Substitutions at a helical binder interface on an alpha/beta hydrolase

The site on this target poses a mixed chemical problem. Greasy side chains, several of them aromatic or branched, lie on its helices, but acidic residues are scattered among and around them. A binder must cover the nonpolar surface without burying unpaired charge, and must meet the acids with something they can pair with. The target is a bacterial alpha/beta hydrolase, a member of a large enzyme family that shares a common fold.

Target sequence: MKTIPTFLSVLCCRVDGSSRSGGNGAVASGSRGQTSRRGAPVPAVLIHGVPDTHRLWDAVRRNLSRQDVQAWDLPGFGAPLADGFGATKEEYVDWLIQRLESIGEPVDLVGHDWGCILTARVASLRPDLVKTWAGGNGPINGGYHWHALAEIWQDPDQGRQFMADSTPASLTELVAGFDIPAELAAETASRVDEVMKDCILKLYRSAVTVGAEWEPGLANVQAPSVVFWGALDPACQIEFGHRLGESLRAADVVELDCNHWTVLQKPAEVAALLEAHWSN

The binder is a 91-residue miniprotein that presents two helices to this surface.

Starting design: MDDDVVVKRITRTKELHGEDGSVVNVRVPVPVEGPRSDDQLFQILRIGIRMLMDAAASMKDPDEGLDYLERMLEKLLERFAEVFERRRRRR

Folding the sequences together gives this model.
């Protein structure tokens, strides 16, 4: 069995700020023949995970031809917290459902990491809100054991101490340990404020058994689905991408030659798989 | 118990009068093994190593698991060697 070479220690310190413009200016014409009436195109909604914000999706969005795309911040991850929001996995799902209802039509829903876990739950509880689903690097399986970082965050004393000890520098190295270029890791770490730290701890403590709790509901997902996954992900092993694909009866499980942050490491490939998925 | 000293802080509260609830709380030094940022970096390195070991162990082919572990550990250790070297130079 041939292992994937991991010599992808590509240092991307050169900022993506030298990014090219979208290159394809005429995307508005692409939706012409697919609508059943004159109706507006159904939006795509992109949901980040931990410890990200909507900015996770910036590079993918630059690679999409499609223009009706929204990337949302979750509460405490860039969006404000309502009074009494406890940041449990159920509360994040309820928040997503309420915002999706306000759109008034089913959407193309995409999630990465916790966004994958949360949006798959949305699709299981409210298939009427989801036209298609795509997601990755967020396992939903009773056989998944939480990774070592999650175990620390789930312990009330160790999690609190971890966040109290953390600095922008140490959080940068946490993210960079997933083979992320240092400058992108630093940008990600720079967004982790005290509100986000508190929400991370609350979310993880609510989710010790989320795989066992939510895996059965995957049978209720009706949206055509695709799974994408970094094959080298040490936190969320590729096996669980394939199990998720089976549970969702997904059209494809796309292995990407990268680590956990597929969206940052392979943005062109992720954009291409999403547009192929949406075209079907 | 006030000295579940999971907190590797410079000091901790110590009871001088013993356990019977008769207490004089004083702050006493604890051994400080390097700056706090070093402790978190070591913790993050340990977490990374543990994740890689667990991921490698989960692979059905043991040779694939060992190859994965060797490759990914090399990258992780190279990263942290650079981090620690830069820290020593800046002081």
């Amino acid at each position: 069995m041939k292992t994937i070479p991991t010599f992808l220690s590509v240092l991307c310190c050169r900022v993506d700020g030298s990014s090219r413009s979208g290159g394809n200016g005429a995307v508005a014409s692409g939706s012409r023949g697919q609508t059943s009436r004159r109706g507006a195109p159904v939006p795509a909604v992109l949901i980040h995970g931990v410890p990200d914000t909507h900015r996770l999706w910036d590079a993918v969005r630059r690679n999409l031809s499609r223009q009706d795309v929204q990337a949302w911040d979750l509460p405490g991850f860039g969006a404000p917290l309502a009074d009494g929001f406890g940041a449990t996995k159920e509360e994040y799902v309820d928040w997503l459902i309420q915002r999706l209802e306000s759109i008034g039509e089913p959407v193309d829903l995409v999630g990465h990491d916790w966004g994958c876990i949360l949006t798959a739950r949305v699709a299981s509880l409210r298939p009427d809100l989801v036209k298609t689903w795509a997601g990755g690097n967020g396992p939903i399986n009773g056989g998944y054991h939480w990774h070592a970082l999650a175990e620390i965050w789930q312990d009330p004393d160790q999690g609190r101490q971890f966040m109290a000890d953390s600095t922008p520098a140490s959080l940068t190295e946490l993210v960079a340990g997933f083979d992320i270029p240092a400058e992108l890791a630093a940008e990600t770490a720079s967004r982790v404020d005290e509100v986000m730290k508190d929400c991370i701890l609350k979310l993880y403590r609510s989710a010790v058994t989320v795989g066992a709790e939510w895996e059965p509901g995957l049978a209720n997902v009706q949206a055509p689905s695709v799974v994408f996954w970094g094959a080298l992900d040490p936190a969320c092993q590729i096996e669980f991408g394939h199990r998720l694909g089976e549970s969702l009866r997904a059209a494809d499980v796309v292995e990407l030659d990268c680590n956990h942050w597929t969206v940052l490491q392979k943005p062109a490939e992720v954009a291409a798989l999403l547009e192929a998925h949406w075209s079907n | 118990m006030d000295d579940d000293v999971v907190v590797k802080r410079i000091t901790r509260t110590k009871e001088l009068h013993g356990e019977d609830g008769s207490v004089v709380n004083v702050r006493v030094p604890v051994p400080v093994e390097g700056p706090r940022s070093d402790d978190q970096l070591f913790q993050i390195l340990r977490i990374g190593i543990r994740m890689l070991m667990d991921a490698a162990a989960s692979m059905k082919d043991p040779d694939e698991g060992l190859d994965y572990l060797e490759r990914m550990l090399e990258k992780l250790l190279e990263r942290f060697a650079e981090v620690f070297e830069r820290r020593r130079r800046r002081r």

Every structure and every effect on binding described here is computed, not measured, and experiments could turn out differently.

In the starting model, binder helix 1 supplies most of the nonpolar contact. I44 lies against target F162, S170 and L174, I47 against target A148, L149 and I152, and M51 against target H147, F178 and A235. Binder L52 and A55 cover target P234. Helix 2 is more polar: K75 forms a salt bridge with target D179, R79 forms one with target E173, and Y68 hydrogen-bonds to the backbone of target L232. Each variant below is compared with the working design, meaning the best design so far.

1. The first variant carries Q40F, near the start of binder helix 1. The substitution is predicted to be harmful, and the working design stays as it is. Q40 touches target F162, D165, S166 and S170, and F40 touches the same four residues, so the loss does not arise from missing contact at the position itself. The binder shifts in its pose, however, and nearby contacts disappear: Q43 and I44 both leave target F162, and I47 leaves target A148. A plausible reading is that the bulky aromatic ring fits poorly here and disturbs its neighbours.

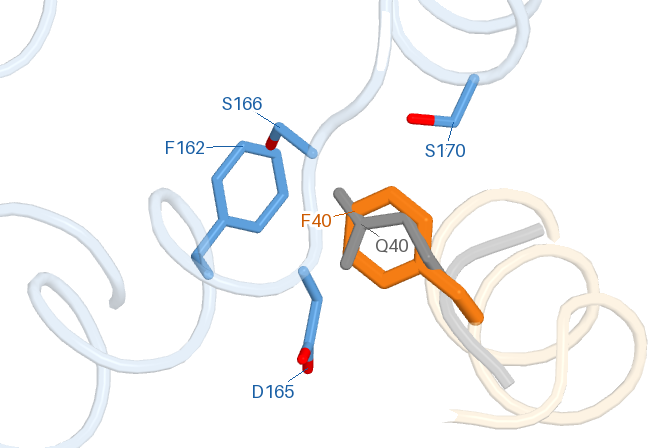
Close-up of Q40F with target residues F162, D165, S166 and S170; the old side chain is gray, the new one orange and the target blue. Only one of the repeated predictions is pictured each time, with dashes for its possible hydrogen bonds; the text counts only contacts that most of the models share.

2. The second variant carries G48L, in the middle of helix 1. Predicted binding is stronger, and L48 enters the working design. G48 has no side chain to offer and makes no lasting contact with the target, whereas L48 reaches target L174 and F178. Other contacts appear alongside: Q40 hydrogen-bonds to target S166, I47 touches target F162, and M72 on helix 2 touches target L232. The likely reason is that a nonpolar side chain now covers nonpolar target surface that glycine left open.

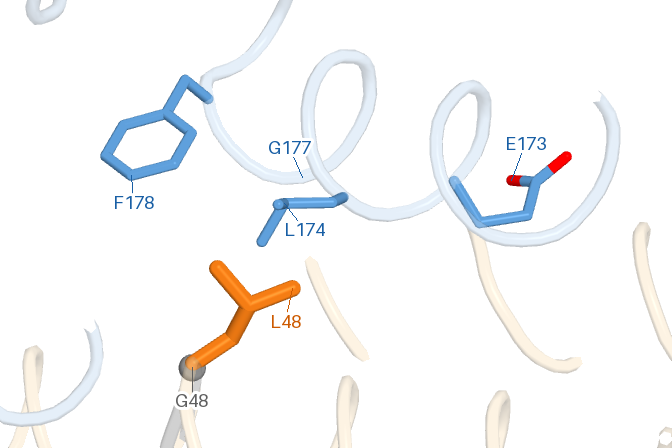
Close-up of G48L with target residues E173, L174, G177 and F178.

3. Q43L replaces a polar side chain on helix 1 with a nonpolar one of similar size. It is predicted to be harmless, with no clear change in binding, and is not carried forward. Q43 rests on target F162, and so does L43. The position seems to gain little from added greasiness, perhaps because the contact was already made.

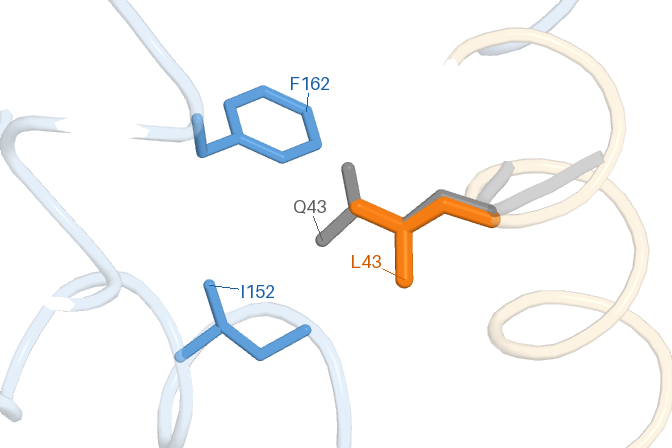
Close-up of Q43L with target residues I152 and F162.

4. L48E puts an acid at the position where leucine now sits. Predicted binding is weaker, and L48 is retained. E48 keeps contact with target F178 but loses target L174, and the hydrogen bond from Q40 to target S166 disappears as well. Binder R79 picks up a hydrogen bond to the backbone of target E173 and a contact with target G177, yet these gains do not make up the difference. The probable cause is a charged group placed against nonpolar side chains, with target E173 close by in sequence to L174 and carrying the same charge.

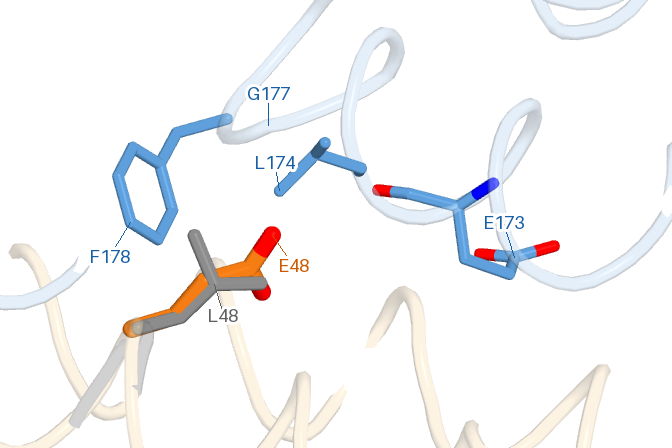
Close-up of L48E with target residues E173, L174, G177 and F178.

5. R71M removes a positive charge from helix 2. The exchange is predicted to be harmless, and the working design keeps R71. Both side chains only graze target L232, so there is little for the substitution to alter. One contact elsewhere, between binder M51 and target L149, is lost without visible cost.

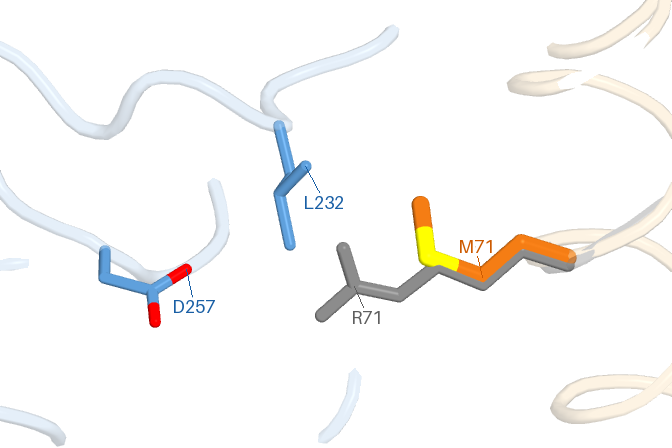
Close-up of R71M with target residues L232 and D257.

6. Q40M returns to the first position tested, this time with a flexible nonpolar side chain. Predicted binding is about level with the working design, which remains unchanged. Q40 touches target D165, S166 and S170 and hydrogen-bonds to S166. M40 gives up that hydrogen bond but touches target F162 as well as the other three. Q43 loses its contact with target F162, and I44 its contact with target S170. The gain in nonpolar contact may roughly offset the lost polar one; unlike phenylalanine, methionine is accommodated here.

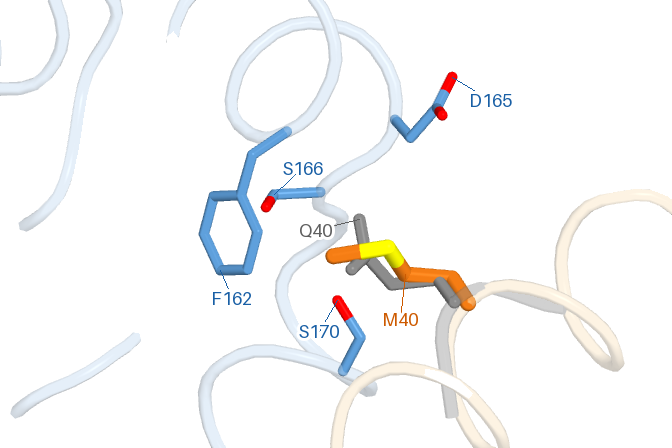
Close-up of Q40M with target residues F162, D165, S166 and S170.

7. Q43D introduces a negative charge on helix 1. It too is predicted to be harmless, and Q43 stays. The shorter D43 has no lasting contact with the target, so the touch on target F162 is gone, while Y68 on helix 2 gains one with target F7. Since leucine at this position also leaves binding level, the contact with F162 appears to contribute little.

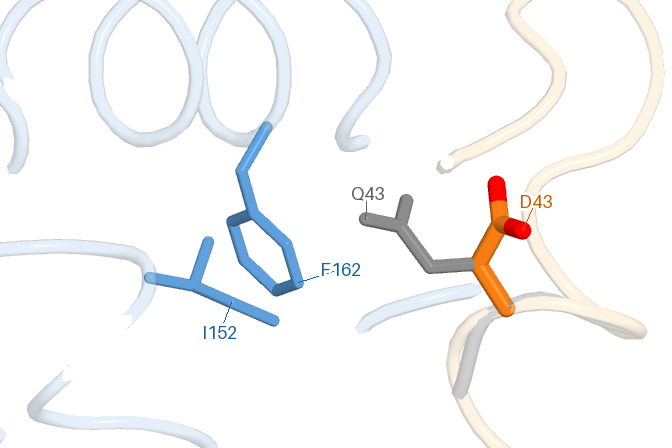
Close-up of Q43D with target residues I152 and F162.

8. L48M exchanges one nonpolar side chain for another, longer and more flexible. No clear change in binding is predicted, and the working design keeps leucine. M48 touches target G177 and F178, where L48 touches L174 and F178; M51 also loses target L149. Both side chains are nonpolar and both cover F178, which probably explains why they perform alike.

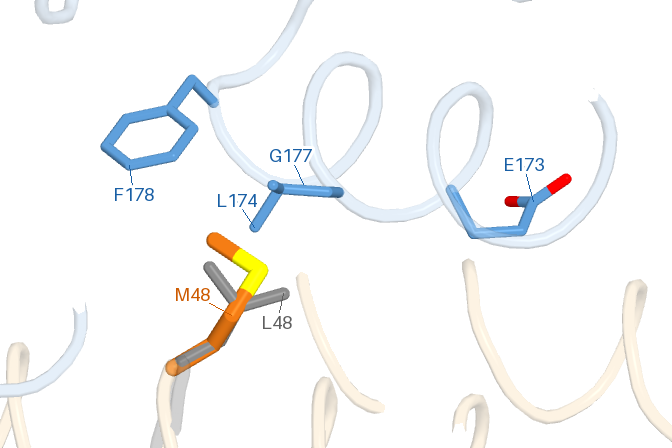
Close-up of L48M with target residues E173, L174, G177 and F178.

9. The next variant combines L41H/I44H/M51L, all on helix 1. Together they are predicted to be harmful, and none is adopted. H41 gains a hydrogen bond to target E173 but leaves S170. H44 still touches target S170 and L174 and also hydrogen-bonds to E173. L51 loses target L149 while keeping H147, F178 and A235. The pose shifts, and Q40 exchanges its hydrogen bond to target S166 for one to the backbone of D165. Two nonpolar residues become polar, which may weaken the greasy face of the helix, but the set does not show which substitution is responsible.

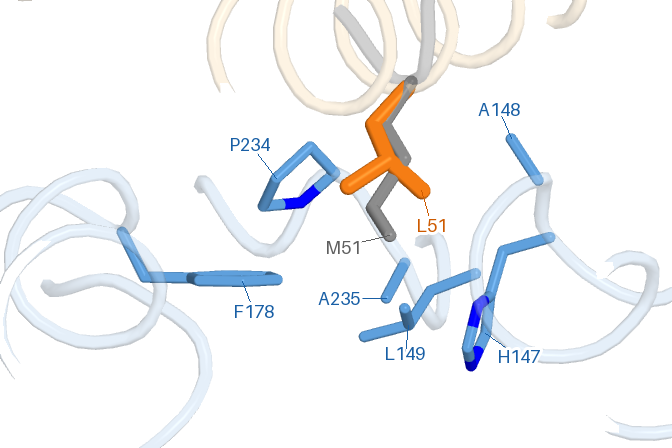
Close-up of M51L, one of the three substitutions, with target residues H147, A148, L149, F178, P234 and A235.

10. Q40D/I47A/R79K alters both helices at once. Predicted binding is weaker, and the working design stands. D40 retains only target S170, losing D165 and S166. A47 keeps target L149 but gives up A148, I152 and F162. K79 still touches target A176, yet the salt bridge that R79 makes with target E173 is gone. The pose shifts too. All three positions lose contact, so the cost cannot be divided among them.

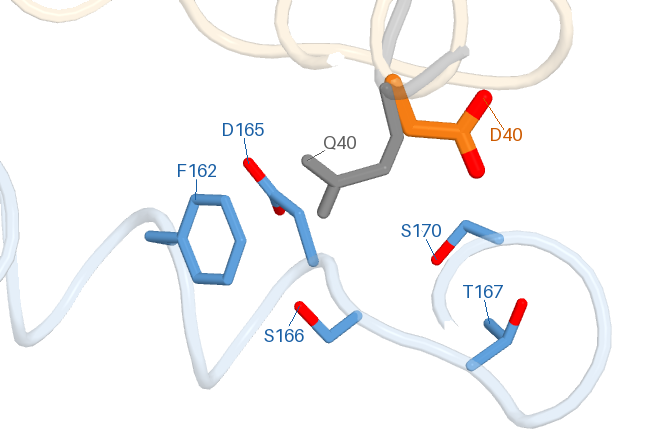
Close-up of Q40D, one of the three substitutions, with target residues F162, D165, S166, T167 and S170.

11. R71Y places an aromatic residue on helix 2. It is predicted to be harmless, and R71 is kept. Y71 turns from its slight touch on target L232 to target P5, and K75 adds a contact with target D179 beside its salt bridge. As with methionine, replacing the arginine changes little, which suggests that its charge is not essential here.

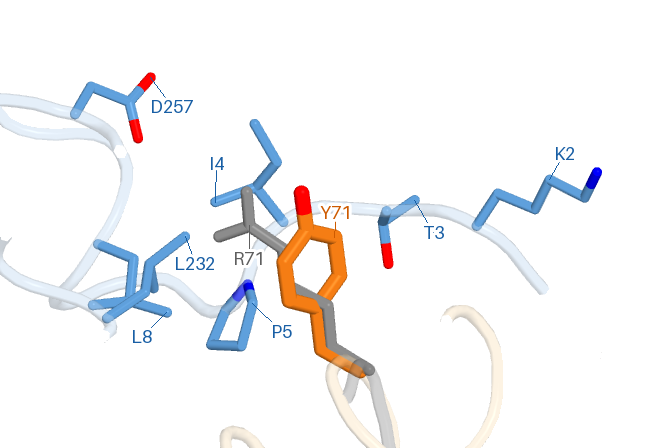
Close-up of R71Y with target residues K2, T3, I4, P5, L8, L232 and D257.

12. I44V/R71Q/L76K joins one substitution on helix 1 to two on helix 2. The combination is predicted to be harmful and is set aside. V44 touches target S170, E173 and L174, one residue more than I44. Q71 grazes target L232 as before, and K76 gains contact with target G177 and a hydrogen bond to its backbone. Against this, Q40 loses its hydrogen bond to target S166, taking one to the backbone of D165 instead, and Q43 leaves F162. These contacts do not clearly explain the result, and no single substitution can be blamed.

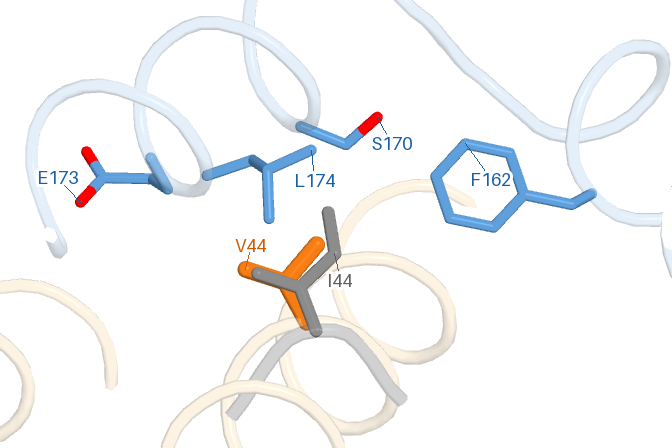
Close-up of I44V, one of the three substitutions, with target residues F162, S170, E173 and L174.

13. Q43Y/L52M/M72Q again spans both helices. Predicted binding is essentially unchanged, so the working design is retained. Y43 adds target I152 to F162, M52 stays on target P234, and Q72 trades its contact with target L232 for a hydrogen bond to that residue's backbone. R71 also forms a salt bridge with target D257. The added contacts bring no predicted benefit, though opposing effects within the set could be hidden.

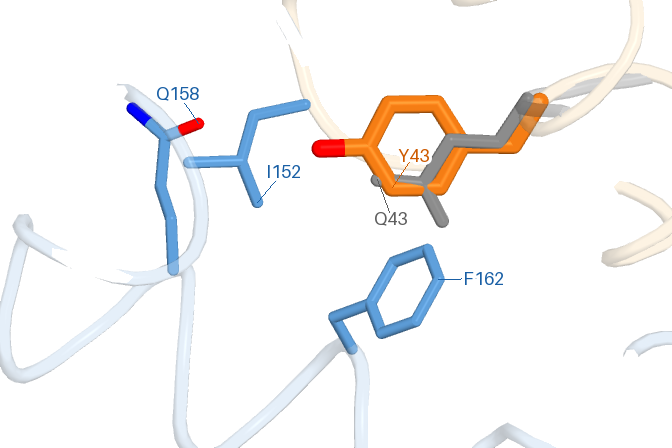
Close-up of Q43Y, one of the three substitutions, with target residues I152, Q158 and F162.

14. P29E/D63E/R79H changes strand 2 and two positions on helix 2. The set is predicted to be helpful, and all three substitutions join the working design. E29 comes only loosely near target F7, L8 and S9, and E63, like D63, has no lasting contact. H79 replaces the salt bridge to target E173 with a hydrogen bond and stays on A176. The pose shifts, and Q43 leaves target F162. The contacts do not explain the improvement, and the credit cannot be assigned to any one of the three.

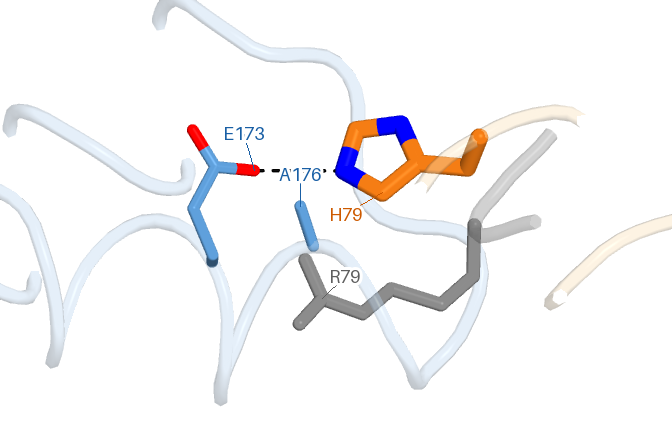
Close-up of R79H, with the old binder laid onto the new pose, and target residues E173 and A176.

The best design overall is therefore the start with G48L/P29E/D63E/R79H, and its predicted binding is stronger than that of the start.

Final design: MDDDVVVKRITRTKELHGEDGSVVNVRVEVPVEGPRSDDQLFQILRILIRMLMDAAASMKDPEEGLDYLERMLEKLLEHFAEVFERRRRRR

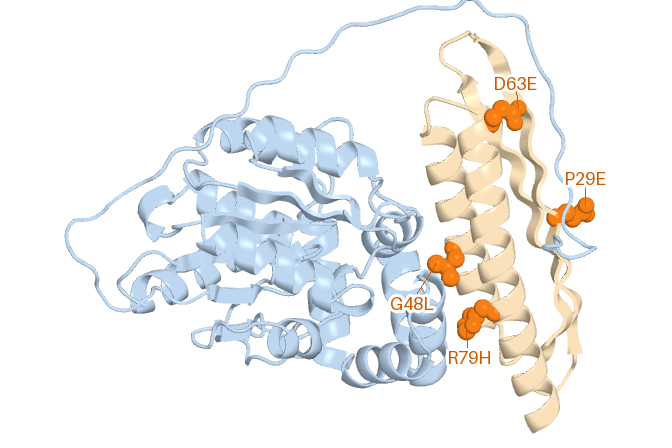
The whole final complex, with the target in pale blue, the binder in pale orange and the side chains that differ from the start as orange spheres.

What this target wants from a binder, as far as the predictions show, is a nonpolar helix 1 face edged with polar and basic groups. In the final model, I44, I47, L48 and M51 cover target residues including L149, I152, F162, L174 and F178. Position 48 has the clearest evidence: the predictions favor leucine or methionine there over glycine or glutamate. Keeping I44, I47 and M51 is the cautious choice, since their replacements were tested only within weaker combinations. At position 40, glutamine or methionine is favored over phenylalanine, and aspartate is doubtful because it was tried only alongside other changes. Positions 43 and 71 tolerate varied side chains and offer little leverage.

Around the edge, the target's acids call for partners: in the final model K75 pairs with target D179, R50 with E151, and R86 with E173. Position 79 should probably keep a group that can engage E173, as arginine and histidine do, though its own effect was never isolated. The main things to avoid are an acid against the L174 and F178 surface and a bulky ring at position 40.